The surface that this nanobody covers on the Tat pathway signal protein from Bauldia is rich in proline, and is formed by a short helix with neighboring loops and strand residues. All structures and binding effects described here are computed, and none has been measured.

Target sequence: MPQSDRRHWLRATPALFAAGLFATAAPASAQPSDAVYALATRLGNIMERCWFAGSDPTFGPYVYSPEPNATGGPRILVVPRATPDGRPVLVIEILEGNGKPRVNVYGPLASGPAADRIGRDLRRWLDGRDACA

Starting nanobody sequence: QVKLEESGGGLVQAGRSLRLSCAASEHTSSFAAMGWFRQAPGKERESVAVIIIDGDITSYADSVKGRFTISRDNAKKTLYLQMNSLKPEDTAVYYCAALRDPYDGKWSWGQGTQVTVSS

Modelled complex:
Amino acid sequence: MPQSDRRHWLRATPALFAAGLFATAAPASAQPSDAVYALATRLGNIMERCWFAGSDPTFGPYVYSPEPNATGGPRILVVPRATPDGRPVLVIEILEGNGKPRVNVYGPLASGPAADRIGRDLRRWLDGRDACA
Amino acid sequence: QVKLEESGGGLVQAGRSLRLSCAASEHTSSFAAMGWFRQAPGKERESVAVIIIDGDITSYADSVKGRFTISRDNAKKTLYLQMNSLKPEDTAVYYCAALRDPYDGKWSWGQGTQVTVSS
Repeated sequence: MPQSDRRHWLRATPALFAAGLFATAAPASAQPSDAVYALATRLGNIMERCWFAGSDPTFGPYVYSPEPNATGGPRILVVPRATPDGRPVLVIEILEGNGKPRVNVYGPLASGPAADRIGRDLRRWLDGRDACA
Repeated sequence: QVKLEESGGGLVQAGRSLRLSCAASEHTSSFAAMGWFRQAPGKERESVAVIIIDGDITSYADSVKGRFTISRDNAKKTLYLQMNSLKPEDTAVYYCAALRDPYDGKWSWGQGTQVTVSS
């Protein structure tokens, strides 16, 4: 058996690791699918109509703030009307799921007195029913 | 902890009017928003009217637009709901609510006043 294993291993190892590292280094934030953008657009339009332009005064202190090009994918923010550049009180992230898009929801409105209303509305809309109630 | 106390409820014939009052333990200017909510038996609580204190910006549920008016008197620490052209569908317990900080989203609530509208 030749004794050149150490130099040969080092040259071969960098090439193999570099190729393997390329394969595993794909960004986790690869372009969201068309289905993710479509859901984000649909939810944003329903939310604007039902919570902000519609007849639910509970959302009167707040405004809708979509971020279709956010890092990590589209999201929809709810922010105070008085400080629309401030921190959000509700965040809806639209994400890739198993074969279809899903949402992740957080912020103080999601755990406060409106939580049940927000949860029911989002579930109804995600089931494809666009009614405000 | 703010205290809110509703009054002015009662039994009234359809087509008549009532005025609800909510006495707060603080001036209304202490809050970002105040509002009226209602709950009918076997139904979920729903928002009726909200006033955003800065600018006195009001919003109403569609079912009450043109009939109900929210207002406040800061000096009297009082929120009002004028309810005109009452319908049997307006029958509910009415709650006063106040939002001090929109960033926490937490409303303080009164104990409610019963409004019953007979046909």

Residues are numbered sequentially along each chain, not by an antibody scheme. The starting design is the initial running best. Its CDR2 residues Val50 and Ser59 rest on target Pro57, and its Ile52 lies over target Gly60 and Pro61. In CDR3, Leu99 meets target Pro61, while Pro102 contacts target Tyr62 and Pro80 and makes a backbone hydrogen bond to that tyrosine. Binder Tyr103 lies against target Pro80 and Arg87 and hydrogen-bonds to Thr83. In the framework, Ser47 hydrogen-bonds to target Asp56 and Thr58, and Glu44 forms a salt bridge with target Arg120.

The design with Val50Met, Ser59Gly, Leu99Asp and Tyr103Phe ranks far worse than the start. It yields no reliable binding pose, so any explanation is an inference. Aspartate would put a charge against nonpolar target Pro61, and phenylalanine lacks a hydroxyl to offer target Thr83.

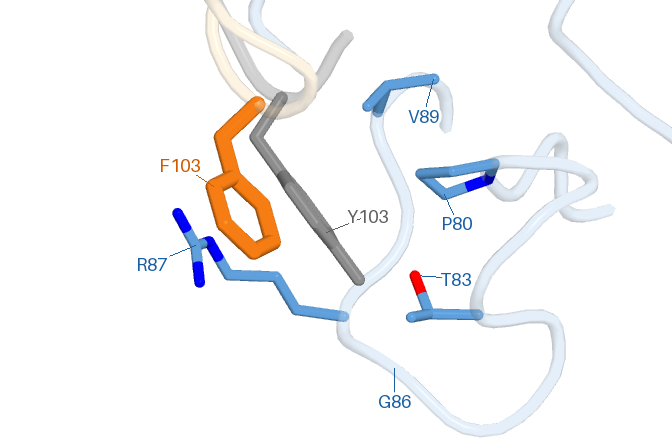
Tyr103Phe is laid onto the earlier pose, with the old side chain in gray, the new one in orange, and target Pro80, Thr83 and Arg87 in blue. Only one of the repeated predictions is pictured each time, with dashes for its possible hydrogen bonds; the text follows the consensus of the predictions, so the two can differ.

Combining Ala33Pro in CDR1 with Pro102His, Tyr103Gly and Lys106Ser in CDR3 is computed to be strongly unfavorable. The nanobody cannot be placed with confidence. Both rings that lay against target Pro80 are replaced, which may loosen the loop, although the individual effects cannot be separated.

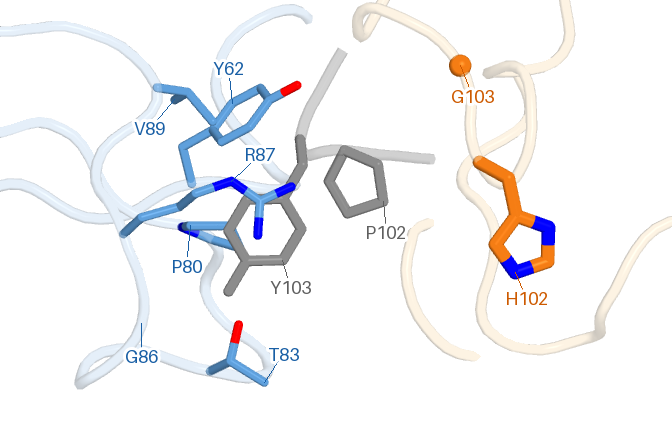
Tyr103Gly and Pro102His are overlaid on the earlier pose near target Tyr62, Pro80 and Arg87.

Asp104Val alone is expected to hurt. The original CDR3 aspartate only grazes target Pro108, and the variant has no dependable pose, so the contacts do not explain the loss.

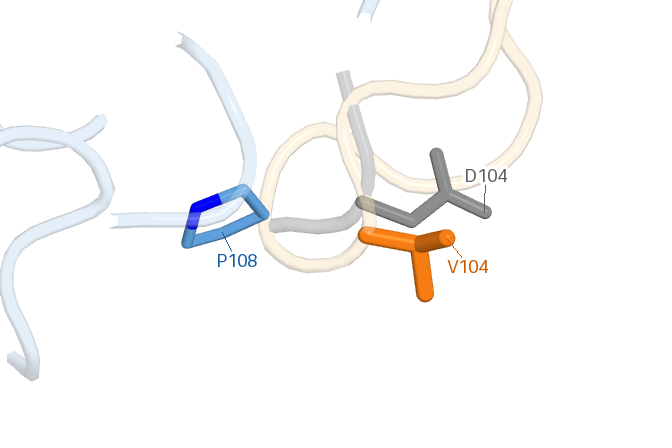
Asp104Val is shown beside target Pro108.

Ile52Asn gives a better predicted binder and becomes the running best. Where isoleucine simply covered target Gly60 and Pro61, asparagine hydrogen-bonds to the Gly60 backbone. Glycine leaves its backbone accessible, which probably suits a small amide. Elsewhere, binder Ala33 and Trp107 settle against target Pro61, and binder Lys65 gains a hydrogen bond to the backbone of target Gly54.

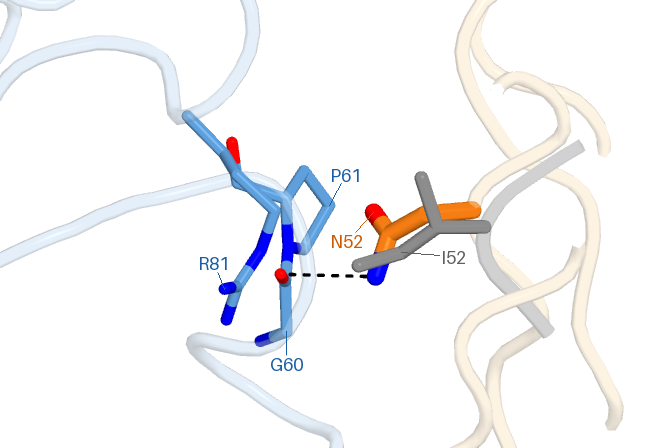
Ile52Asn is shown with target Gly60, Pro61 and Arg81.

A design carrying Ala33Gly, Val50Asn, Asn52Ile and Ser59Ile is far inferior to the running best by the score. No trustworthy pose emerges. Plausible costs include losing the hydrogen bond to target Gly60 and thinning the nonpolar cover over target Pro57 and Pro61.

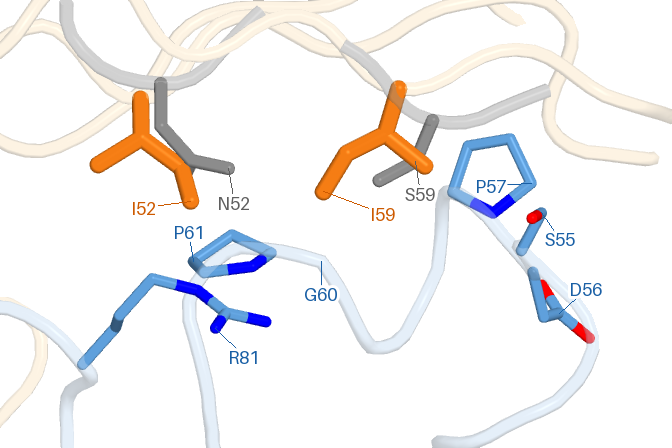
Ser59Ile and Asn52Ile appear with target Pro57, Gly60 and Pro61.

With Asn52Leu, Leu99Tyr, Tyr103Thr and Asp104Trp, the nanobody ranks worse. It adopts a different pose, in which binder Leu52 meets target Tyr62, Val89 and Pro108, and binder Tyr99 hydrogen-bonds to the backbone of target Gly107. Neither Thr103 nor Trp104 holds a steady contact with the target. The new interactions apparently do not compensate for those given up at target Gly60, Pro61 and Pro80.

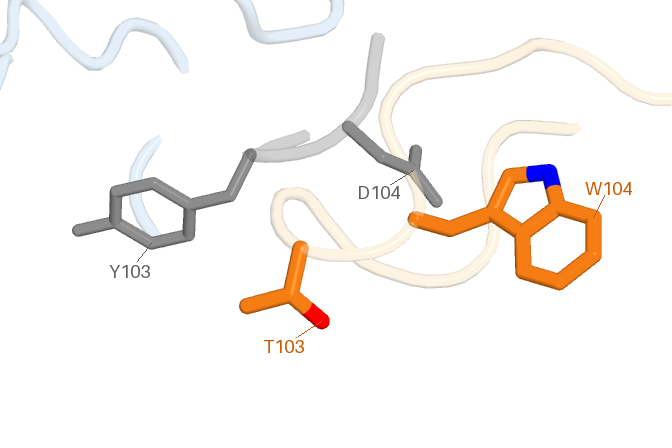
Tyr103Thr and Asp104Trp are shown with the old binder laid onto the new pose and no target residue near enough to draw.

Ser59Arg, Pro102Met, Tyr103Asn and Gly105Phe together are expected to hurt greatly. The binding geometry is uncertain. Methionine lacks the rigidity that may help binder Pro102 bond to target Tyr62, and arginine may crowd target Pro57. Phenylalanine also adds bulk where the CDR3 glycine only brushed target Tyr62 and Leu109.

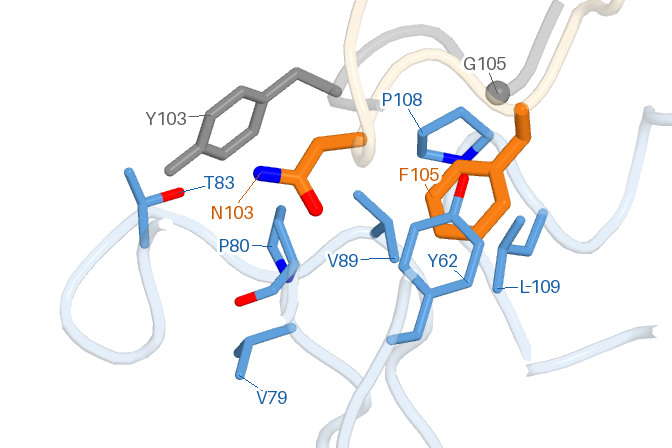
Tyr103Asn and Gly105Phe are superimposed on the earlier pose among target Tyr62, Pro80 and Leu109.

A much poorer predicted binder results from Asn52Glu, Gly55Arg, Pro102Tyr and Tyr103Asp. It has no credible pose. Binder Gly55 in CDR2 had no stable contact, so likelier causes are the loss of the proline and the acidic groups introduced near target Gly60 and Pro80.

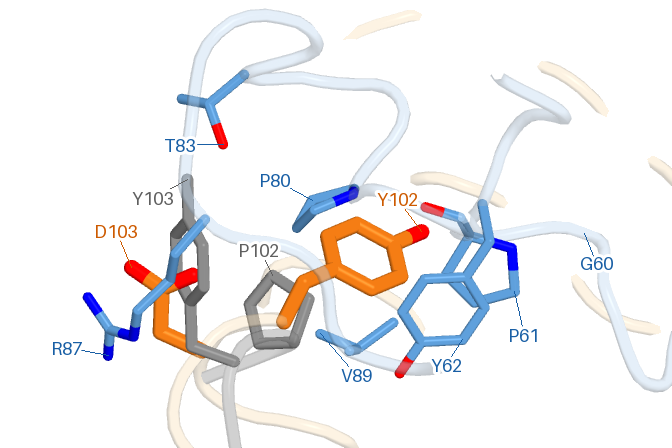
Pro102Tyr and Tyr103Asp are laid onto the earlier pose beside target Tyr62, Pro80 and Arg87.

The set Ile53Leu, Gly55Arg, Ile57Ser and Tyr103Asn ranks far worse. Its placement is unresolved. The three CDR2 positions had little or no contact with the target, which points tentatively to the small, polar Asn103 as a poor partner for target Pro80.

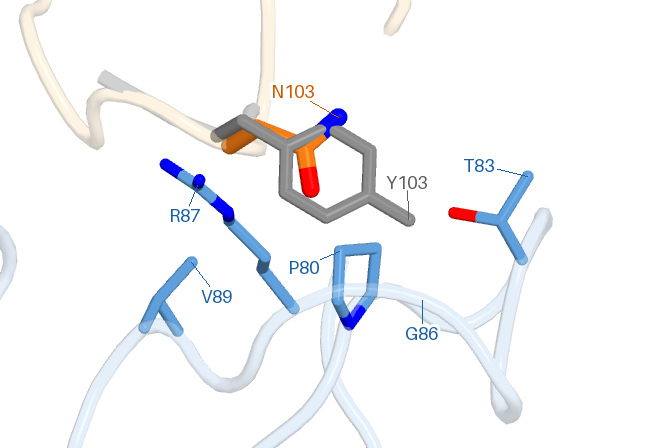
Tyr103Asn is shown with target Pro80, Thr83 and Arg87.

Introducing Asn52Val, Pro102Ile, Tyr103Val and Gly105Met is computed to be highly unfavorable. No convincing complex is obtained. Valine cannot reproduce the side-chain hydrogen bond to target Gly60, and isoleucine may reshape the loop at target Tyr62, but no single cause is isolated.

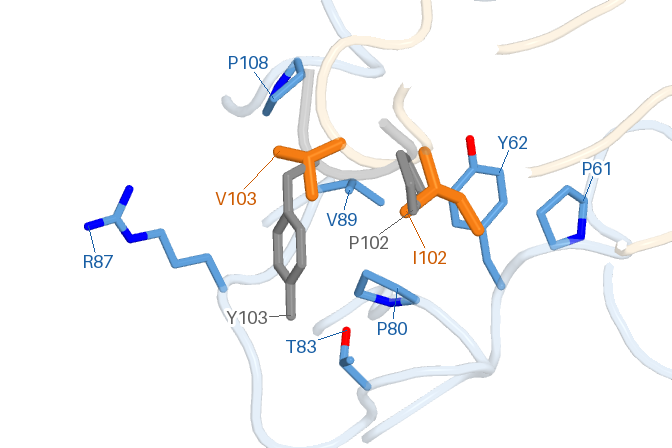
Pro102Ile and Tyr103Val appear beside target Tyr62, Pro80 and Val89.

Gly105Trp by itself is far inferior by the score. The glycine lightly touched target Tyr62, Pro108, Leu109 and Pro113, and the variant cannot be positioned reliably. The large indole may be hard to accommodate in this version of the loop.

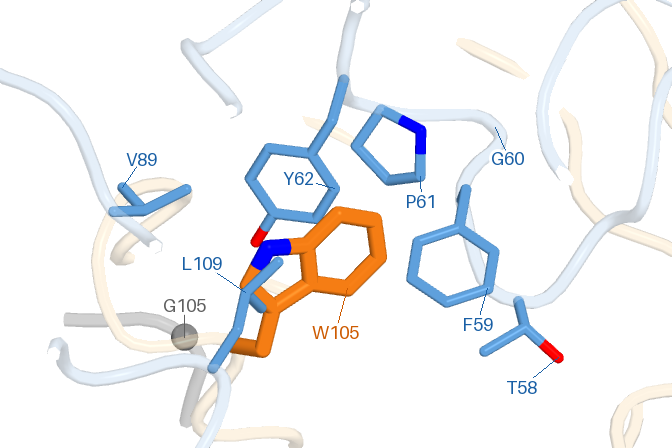
Gly105Trp is overlaid on the earlier pose with target Thr58, Phe59, Tyr62 and Leu109.

The design with Gly55Ser, Ile57Ser, Gly105Trp and Lys106Asp ranks better, and all four substitutions join Asn52 in the running best. Binder Trp105 now nestles against target Thr58, Phe59, Tyr62, Leu109 and Ala114, a largely nonpolar patch suited to an indole. Binder Tyr103 trades its hydrogen bond to target Thr83 for one to the Arg87 backbone, and binder Trp107 meets target Thr58. The binder loses its Glu44 salt bridge and Lys65 hydrogen bond.

Because tryptophan alone ranks far worse, the gain depends on at least one accompanying substitution. The contacts do not reveal which: binder Ser55 and Asp106 make no steady contact, and Ser57, like the isoleucine before it, only skims target Arg81.

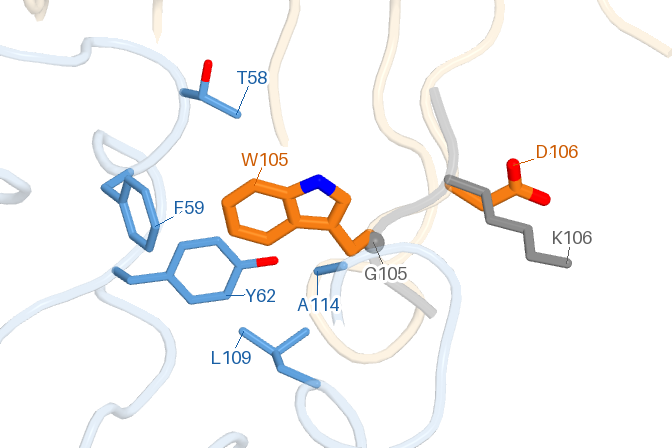
Gly105Trp and Lys106Asp are shown with the old binder laid onto the new pose, alongside target Thr58, Phe59, Tyr62, Leu109 and Ala114.

Against this running best, Asn52Ile, Ser55Arg, Tyr103Leu and Trp105Gly are expected to hurt severely. The design has no well-defined pose. It removes both the amide that bonded to target Gly60 and the indole beside target Phe59, which could account for the drop.

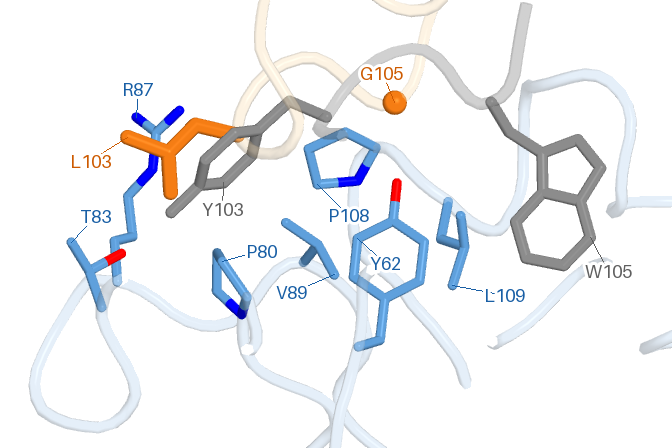
Tyr103Leu and Trp105Gly are shown with target Tyr62, Pro80, Arg87 and Leu109.

Asp54Thr, Ser57Arg, Ser59Asn and Tyr103Gly make a much poorer predicted binder. Its pose is uncertain. Glycine leaves no side chain to cover target Pro80, Arg87 and Val89, though the CDR2 substitutions near target Ala82, Arg81 and Pro57 may contribute.

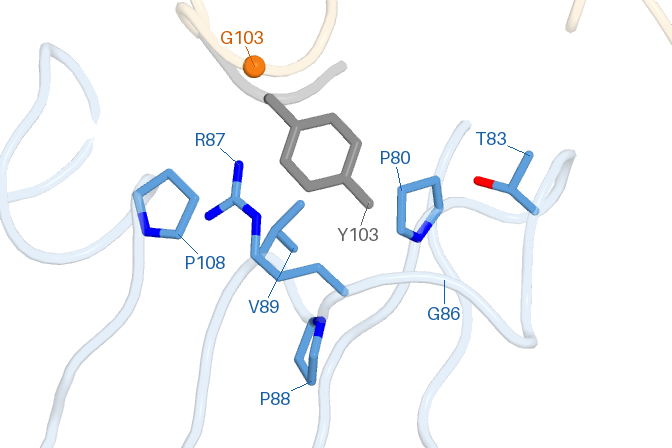
Tyr103Gly is laid onto the earlier pose near target Pro80, Arg87 and Val89.

Tyr103Val alone ranks about the same as the running best and is not carried forward. Valine gives up the contacts with target Pro80 and Arg87, including the hydrogen bond, but keeps target Val89 and reaches Pro108. Tyrosine is thus dispensable in this background, perhaps because one nonpolar contact replaces another. This cautions against blaming position 103 alone for the earlier losses.

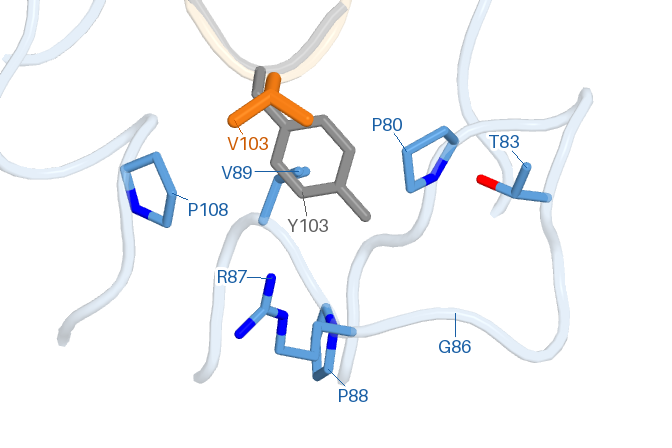
Tyr103Val is shown with target Pro80, Arg87, Val89 and Pro108.

The best design overall carries Ile52Asn, Gly55Ser, Ile57Ser, Gly105Trp and Lys106Asp. It ranks far better than the start, and its interface is predicted with moderate confidence.

Final nanobody sequence: QVKLEESGGGLVQAGRSLRLSCAASEHTSSFAAMGWFRQAPGKERESVAVINIDSDSTSYADSVKGRFTISRDNAKKTLYLQMNSLKPEDTAVYYCAALRDPYDWDWSWGQGTQVTVSS

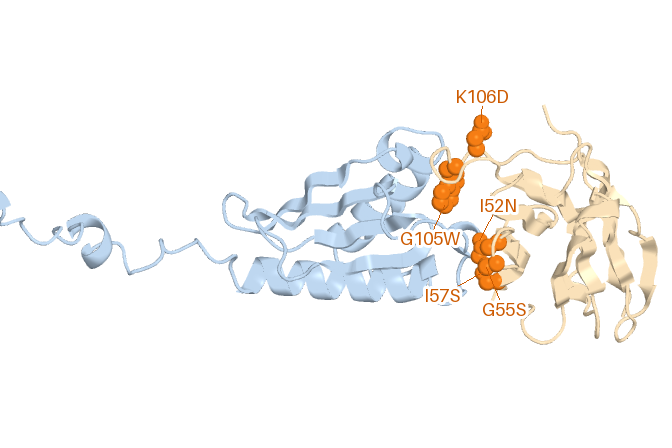
The whole final complex is shown with the target in pale blue, the binder in pale orange, and the side chains that differ from the start as orange spheres.

The predictions favor a binder that covers target Pro57 and Pro61 with compact, uncharged side chains, here Ala33, Val50, Ser59, Ala61 and Leu99, while framework Ser47 hydrogen-bonds to target Asp56 and Thr58. At binder position 52 they favor asparagine, bonded to the target Gly60 backbone, the only gain traced to a single substitution. In CDR3, they favor Pro102 against target Tyr62, tyrosine or valine at 103 near target Val89, and Trp105 on the patch around target Phe59 and Leu109. That tryptophan is supported only in company with binder Ser55, Ser57 and Asp106.

The predictions argue against Gly105Trp or Asp104Val made alone. Less certainly, since the evidence comes from combined substitutions, they also disfavor replacing binder Pro102, putting glycine or a small polar residue at 103, and placing charges against the target's prolines.